# Side-chain changes in a minibinder against a thioesterase-like protein

The target is a bacterial fluoroacetyl-CoA-specific thioesterase-like domain-containing protein.

Target sequence: MSTNDLKPGLKAEIVTTVDDRLVVKHMGGDGVLSTPNMIGLMERAGIEAVQSHLPEGHTTVGFEVHVKHFGATPKGKKVTVRAELLEVDGRKLRFKVEAHDEDKKVGEGTHRRAIIAIQRKE

Starting binder sequence: GFDVRRFARAVIREVVRDRIRRFLRSREERDEMPFRFFGRSVTVHLIRRDDGFVSVIVFVDNPEVPGEQDVMMFLVSEDRDL

A model of the two together, with the target as the first chain:
């Protein structure tokens, strides 16, 4: 029996300020949080939620995101992204993901990751 | 109901597969392809990421809720691991 068992309910939160690296710049103005970067933050939250519960020498790889992104977050505002593990099915993990800015919910959905062994050359 | 995952995979397989392959062989940072597919407005973005993957992001309009979209994202790479 593993002491690092994964269980539904594991969660993590990332808070960051929307800066030039996270915006869509060709849309005019100072920019707003891009959907790809919101998804990237959701992926990071999923990784953080489970990493310490994985067997030694293992990590996860994301293979799917399904979200709605329905609010714009201007550059300079904070965004909070949360991931919660909903289901463990063998090596596959399914997460609930959400994003809020300072004023409103701006995105939500699901994210799926697979546990893999880390391969290193020696 | 509407199965956005199956729809998005069909979009990738039937409409944008060859363009994805060309993008993977290029050095382009992004591409954007709007079109209609089986009665829905679809936009596909290809975005090169700093981690070596390419995001294939499929935006599918929801005809039942104007202005709302479902967004599916899949990762592909040059290494054929996906």
């Amino acid at each position: 029996m593993s002491t690092n068992d994964l269980k539904p309910g594991l969660k993590a939160e990332i808070v960051t300020t929307v800066d030039d690296r996270l915006v869509v710049k060709h849309m005019g103005g100072d920019g707003v949080l891009s959907t790809p970067n919101m998804i990237g933050l959701m992926e990071r939250a999923g990784i953080e939620a489970v990493q310490s519960h994985l067997p030694e020498g293992h990590t996860t790889v994301g293979f799917e995101v399904h979200v709605k992104h329905f609010g714009a977050t201007p550059k300079g505002k904070k965004v909070t992204v949360r991931a919660e593990l909903l289901e463990v099915d063998g090596r596959k993990l399914r997460f609930k993901v959400e994003a809020h800015d300072e004023d409103k919910k701006v995105g939500e959905g699901t994210h799926r990751r697979a546990i893999i062994a880390i391969q290193r050359k020696e | 109901g509407f199965d956005v995952r199956r729809f998005a995979r069909a979009v990738i397989r039937e409409v944008v597969r060859d363009r994805i392959r060309r993008f993977l062989r290029s050095r382009e940072e992004r591409d954007e392809m709007p079109f209609r597919f089986f009665g829905r407005s679809v936009t596909v973005h290809l975005i090169r990421r700093d981690d070596g993957f390419v995001s294939v992001i499929v935006f599918v309009d929801n005809p039942e809720v104007p202005g709302e979209q479902d967004v599916m994202m899949f990762l592909v790479s040059e290494d054929r691991d996906l």

All structures and binding outcomes here are computed predictions rather than laboratory measurements.

## R30S

R30S is predicted to leave binding about the same as in the starting design, our first reference. Position 30 lies in the binder's first strand, where neither the long, charged arginine nor the small serine keeps a contact with the target. The change is not kept.

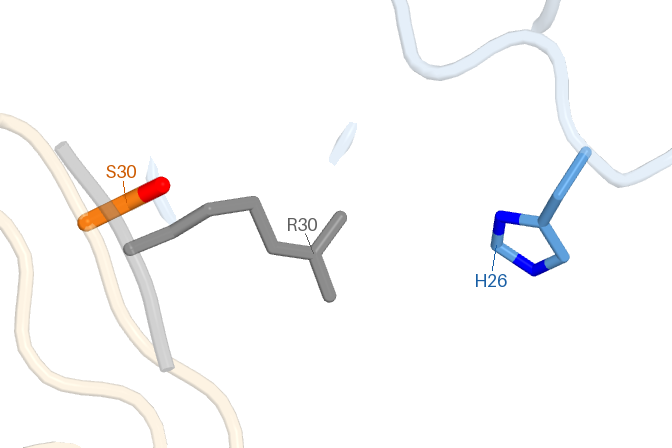
R30S near target His26, with the old side chain in gray, the new one in orange and the target in blue. In every panel, a dashed line is a polar contact in that particular model; the description keeps to bonds found in a majority of the models.

## I47Y

The I47Y mutant is predicted to diminish binding. Ile47, in the binder's second strand, rests against Pro36 in a target helix, whereas tyrosine finds no lasting partner. A branched aliphatic group probably fits against the proline ring better than a larger aromatic one, and Ile47 stays.

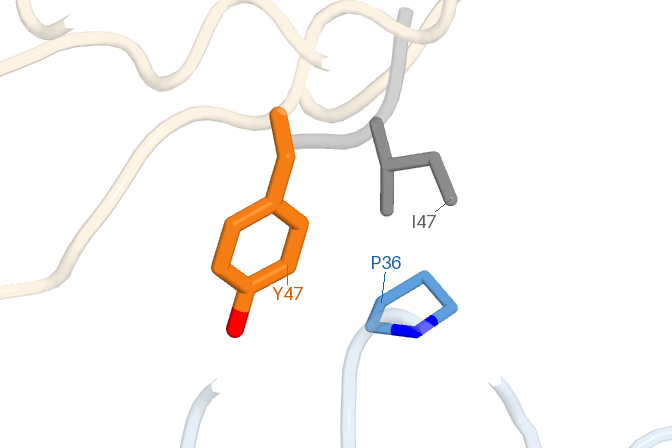
I47Y beside target Pro36.

## R80S

R80S is predicted to boost binding, and this mutant becomes the reference. Neither arginine nor serine at this binder loop position engages the target. Elsewhere, binder Phe74 gains a contact with target Glu64, so the effect may be indirect, but the contacts offer no firm explanation.

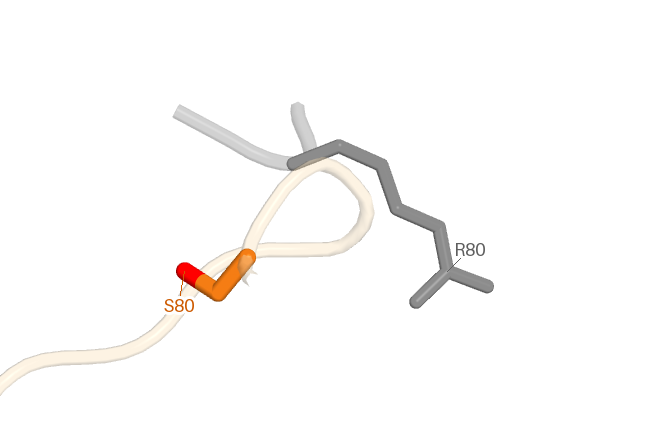
R80S, with no target residue near enough to be drawn.

## R40Y

Predicted binding diminishes with R40Y, so the change is dropped. Neither side chain at this position in the binder's second strand holds a target contact. Binder Asp70 settles against target Lys68 but loses its hydrogen bond to target His66, and binder Phe74 parts from target Glu64. These shifts may account for the decline.

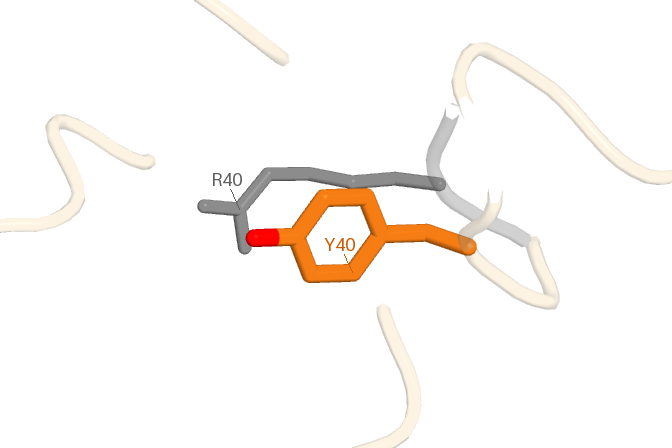
R40Y, with no target residue within drawing range.

## D51Y

D51Y is predicted to boost binding. The aspartate in this binder loop has no steady partner, while tyrosine reaches target Ile116, plausibly because its ring offers a broad surface to a nonpolar side chain.

The rest of the interface also adjusts. Binder Phe59 meets target Pro36, binder Glu68 meets target Phe70, and binder Gln69 forms a hydrogen bond to target Thr35. Meanwhile, binder Ile47 and Ile57 leave target Pro36, and binder Arg5 stops packing against target Glu64. The new reference carries R80S/D51Y.

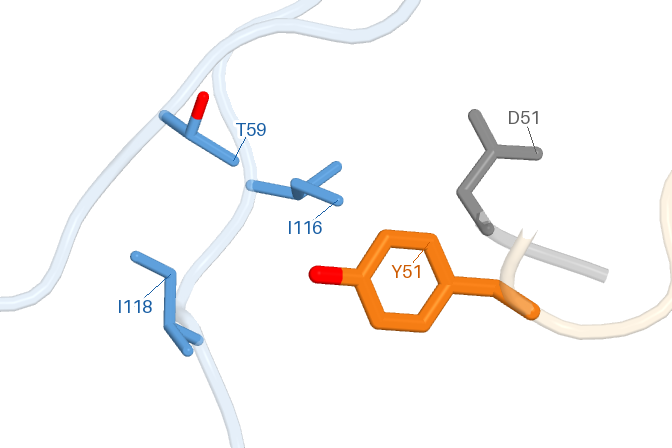
D51Y with target Thr59, Ile116 and Ile118, the old binder overlaid on the new pose.

## D70V

D70V makes little difference to predicted binding. Asp70, in the binder's fourth strand, lies against target Lys68 and forms a salt bridge with it. Valine preserves the packing but has no charge to pair, and the bridge from binder Glu68 to the same lysine also disappears. These ion pairs therefore seem to contribute little overall. The reference retains Asp70.

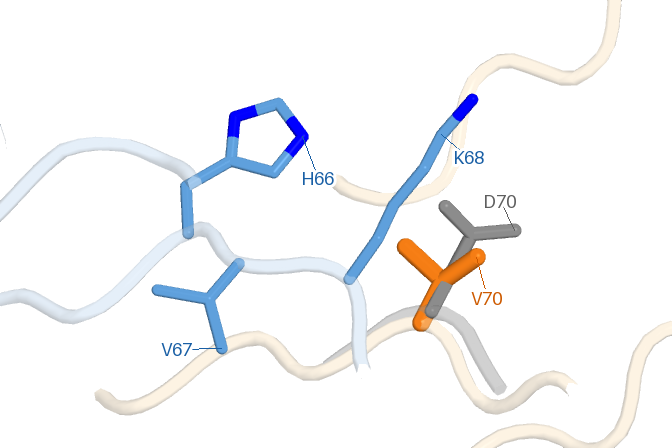
D70V alongside target His66, Val67 and Lys68.

## M73Q

M73Q is predicted to diminish binding sharply and is set aside. Met73, in the binder's fourth strand, lies across target Phe63, Glu64 and Val65, and shares a backbone hydrogen bond with Val65. Glutamine keeps the Val65 contacts and adds a hydrogen bond to target Glu43, but gives up Phe63 and Glu64.

Binder Ile47 regains target Pro36, while binder Tyr51, Gln69 and Val71 lose contacts with target Ile116, Thr35 and Ile39, respectively. A polar amide appears to be a poor substitute for methionine's nonpolar chain, even with a hydrogen bond partner.

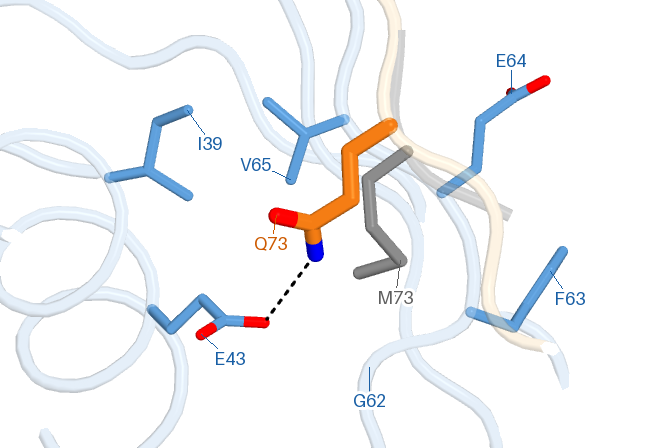
M73Q among target Ile39, Glu43 and the strand from Gly62 to Val65.

## V71M

The V71M mutant is predicted to diminish binding greatly. Val71, also in the binder's fourth strand, nestles against target Ile39 and Val67 and pairs with the backbone of Val67. The mutant cannot be placed reliably on the target, so its contacts are unknown. Valine is compact and favors strands, and the longer methionine may simply not fit. Val71 stays.

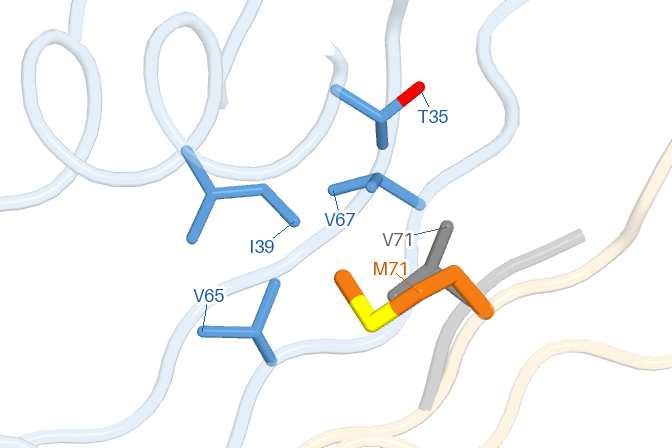
V71M with target Thr35, Ile39, Val65 and Val67.

## R5N

With R5N, predicted binding is essentially unchanged. Arg5, in the binder's first helix, forms a salt bridge with target Glu64, and the shorter, neutral asparagine holds no contact. The bridge seems dispensable, perhaps because water competes for both charges. The change is not carried forward.

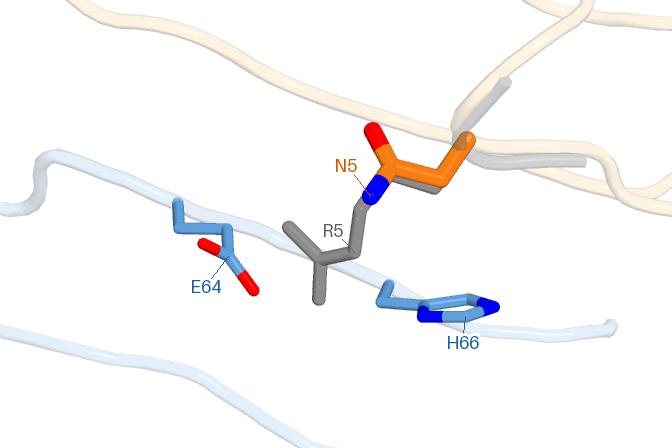
R5N near target Glu64 and His66.

## Y51N

Y51N is predicted to diminish binding, so Tyr51 remains. Asparagine in this binder loop loses the contact with target Ile116. Binder Gln69 also loses its hydrogen bond to target Thr35, and binder Met73 slips off target Phe63. Since both aspartate and asparagine fare worse than tyrosine, the advantage probably comes from the ring rather than just the removal of a negative charge.

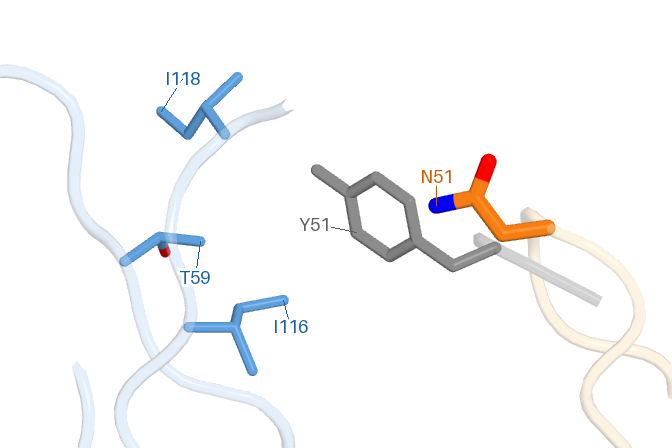
Y51N with target Thr59, Ile116 and Ile118.

## R49A

Predicted binding diminishes steeply with R49A. Arg49, in the binder's second strand, forms a salt bridge with Glu43 on a target helix. Alanine has neither the reach nor the charge to replace it and makes no lasting contact. This ion pair appears to matter far more than those to target Glu64 and Lys68, and the reference keeps Arg49.

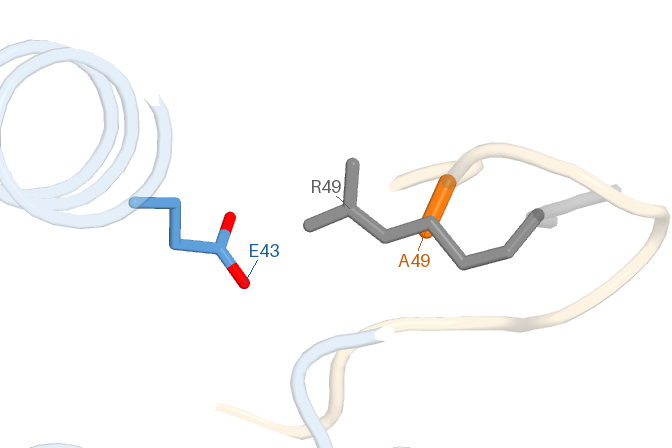
R49A opposite target Glu43.

## M73A

M73A is predicted to diminish binding and is not adopted. Alanine preserves the binder strand's backbone hydrogen bond and packing with target Val65, but no longer covers target Phe63 and Glu64. The penalty is milder than with glutamine, suggesting that leaving this space unfilled costs less than placing a polar group in it.

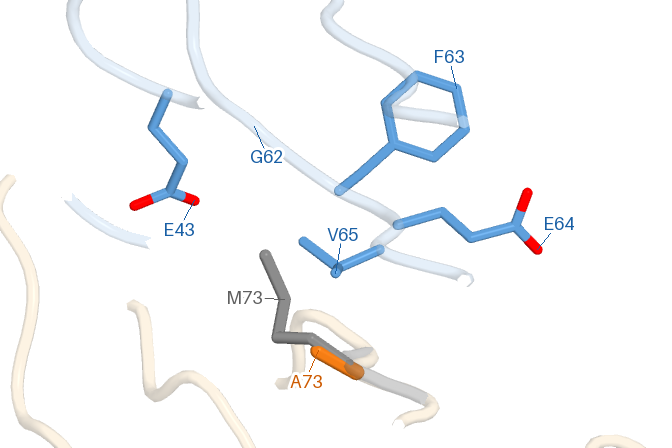
M73A with target Glu43 and Gly62 through Val65.

## M73W

M73W is predicted to diminish binding severely. Tryptophan keeps the binder strand's backbone pairing and its contacts with target Glu64 and Val65. It adds target Glu43, Gly62 and His111 but loses Phe63. Touching more residues need not mean a better fit: the rigid indole may be too bulky for a space that suits flexible methionine. The reference is unchanged.

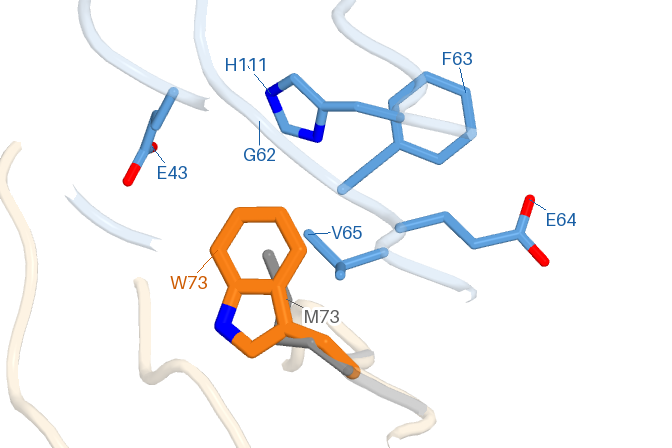
M73W among target Glu43, Gly62 through Val65, and His111.

## M73K

Binding is predicted to diminish greatly with M73K, so Met73 stays. Lysine keeps the contacts with target Val65 but loses target Phe63 and Glu64. It forms a salt bridge with target Glu43, while binder Arg49 loses its own bridge to that residue and binder Tyr51 leaves target Ile116. The new charge seems to displace a useful ion pair as well as sacrificing nonpolar packing.

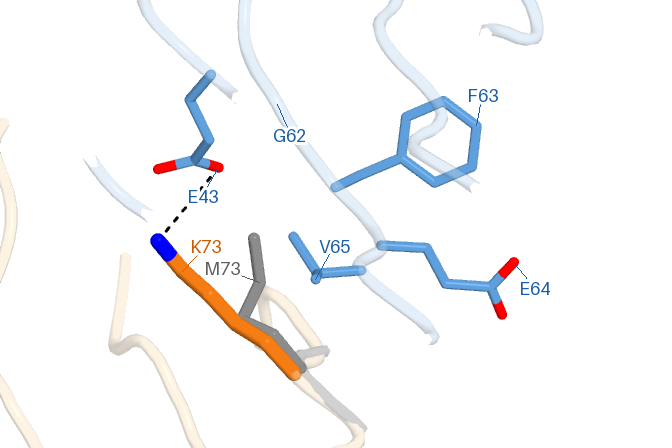
M73K beside target Glu43 and Gly62 through Val65.

## F59V

F59V is predicted to boost binding substantially. Phe59, in the binder's third strand, leans on target Thr35 and Pro36, whereas valine touches only Thr35. Binder His45 now meets target Pro36, binder Tyr51 adds target Thr59, and binder Phe53 reaches target Val61, although binder Glu68 stops packing against target Lys68.

Removing the bulky ring may let the binder's sheet sit more snugly, improving contacts well beyond the changed residue. The reference now carries R80S/D51Y/F59V.

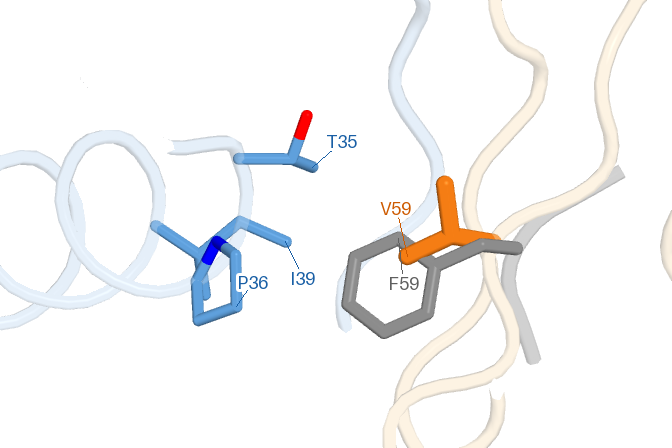
F59V next to target Thr35, Pro36 and Ile39.

## E68D

E68D leaves predicted binding about level and is not kept. Glu68, in a binder loop, forms a salt bridge with target Lys68 and touches target Phe70. The shorter aspartate retains only the Phe70 contact, again suggesting that pairing with this lysine adds little.

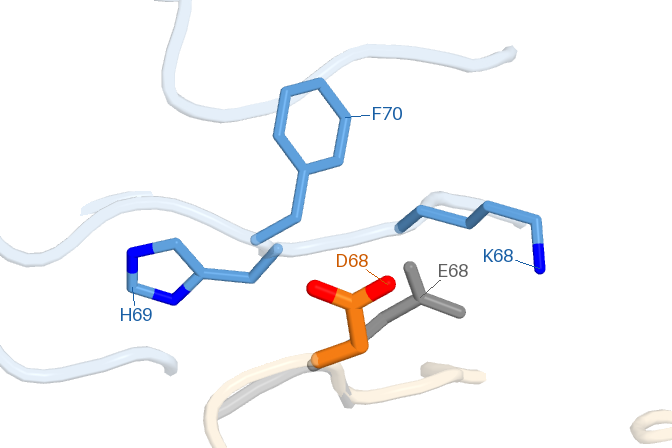
E68D near target Lys68, His69 and Phe70.

## E68F

No appreciable shift in binding is predicted for E68F. Phenylalanine gives up the binder loop's salt bridge and instead lies against target Lys68 and Phe70. The position appears to accept acidic and aromatic side chains alike, and the reference keeps Glu68.

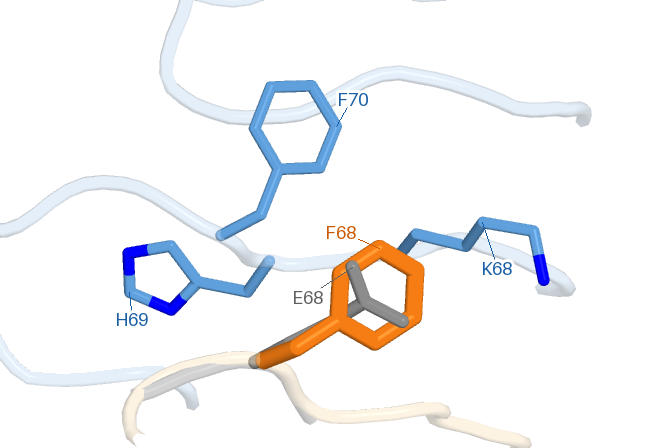
E68F with target Lys68, His69 and Phe70.

## R80S/D51Y/F59V

The best design overall carries R80S/D51Y/F59V. It is predicted to bind far better than the starting design, and its interface is modelled with confidence.

Final binder sequence: GFDVRRFARAVIREVVRDRIRRFLRSREERDEMPFRFFGRSVTVHLIRRDYGFVSVIVVVDNPEVPGEQDVMMFLVSEDSDL

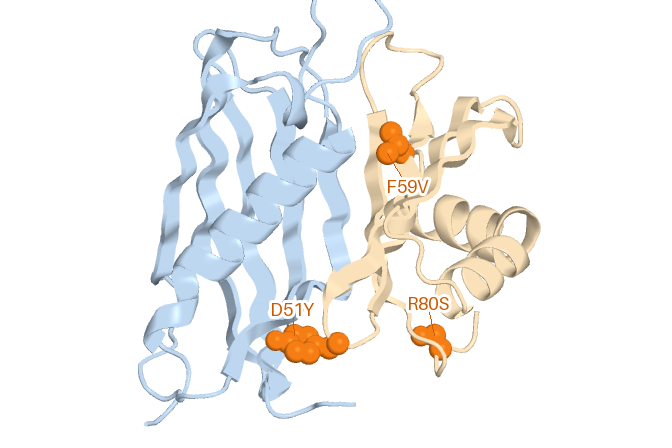
The whole final complex, with the target in pale blue, the binder in pale orange and the side chains that differ from the start as orange spheres.

## What this target wants from a binder

The predictions favor a binder strand that pairs with a target strand. Binder Gln69, Val71, Met73 and Leu75 make backbone hydrogen bonds with target His69, Val67, Val65 and Phe63, respectively. At the center, nonpolar side chains of a particular size fare best: compact valine at binder position 71 and flexible methionine at 73. The predictions disfavor methionine at 71 and polar, charged or bulky replacements at 73, with a smaller penalty for alanine there.

Facing the target's helical residues, they favor binder Arg49 paired with target Glu43, without a competing lysine nearby. They also prefer branched aliphatic side chains at binder positions 47 and 59 to the aromatic ones tried. An aromatic ring does suit binder position 51, where tyrosine covers target Thr59, Val61 and Ile116.

Salt bridges to target Glu64 and Lys68 appear optional, leaving some freedom at binder positions 5, 68 and 70. Away from the interface, the predictions favor serine over arginine at binder position 80 and arginine over tyrosine at 40, for reasons the contacts leave unclear.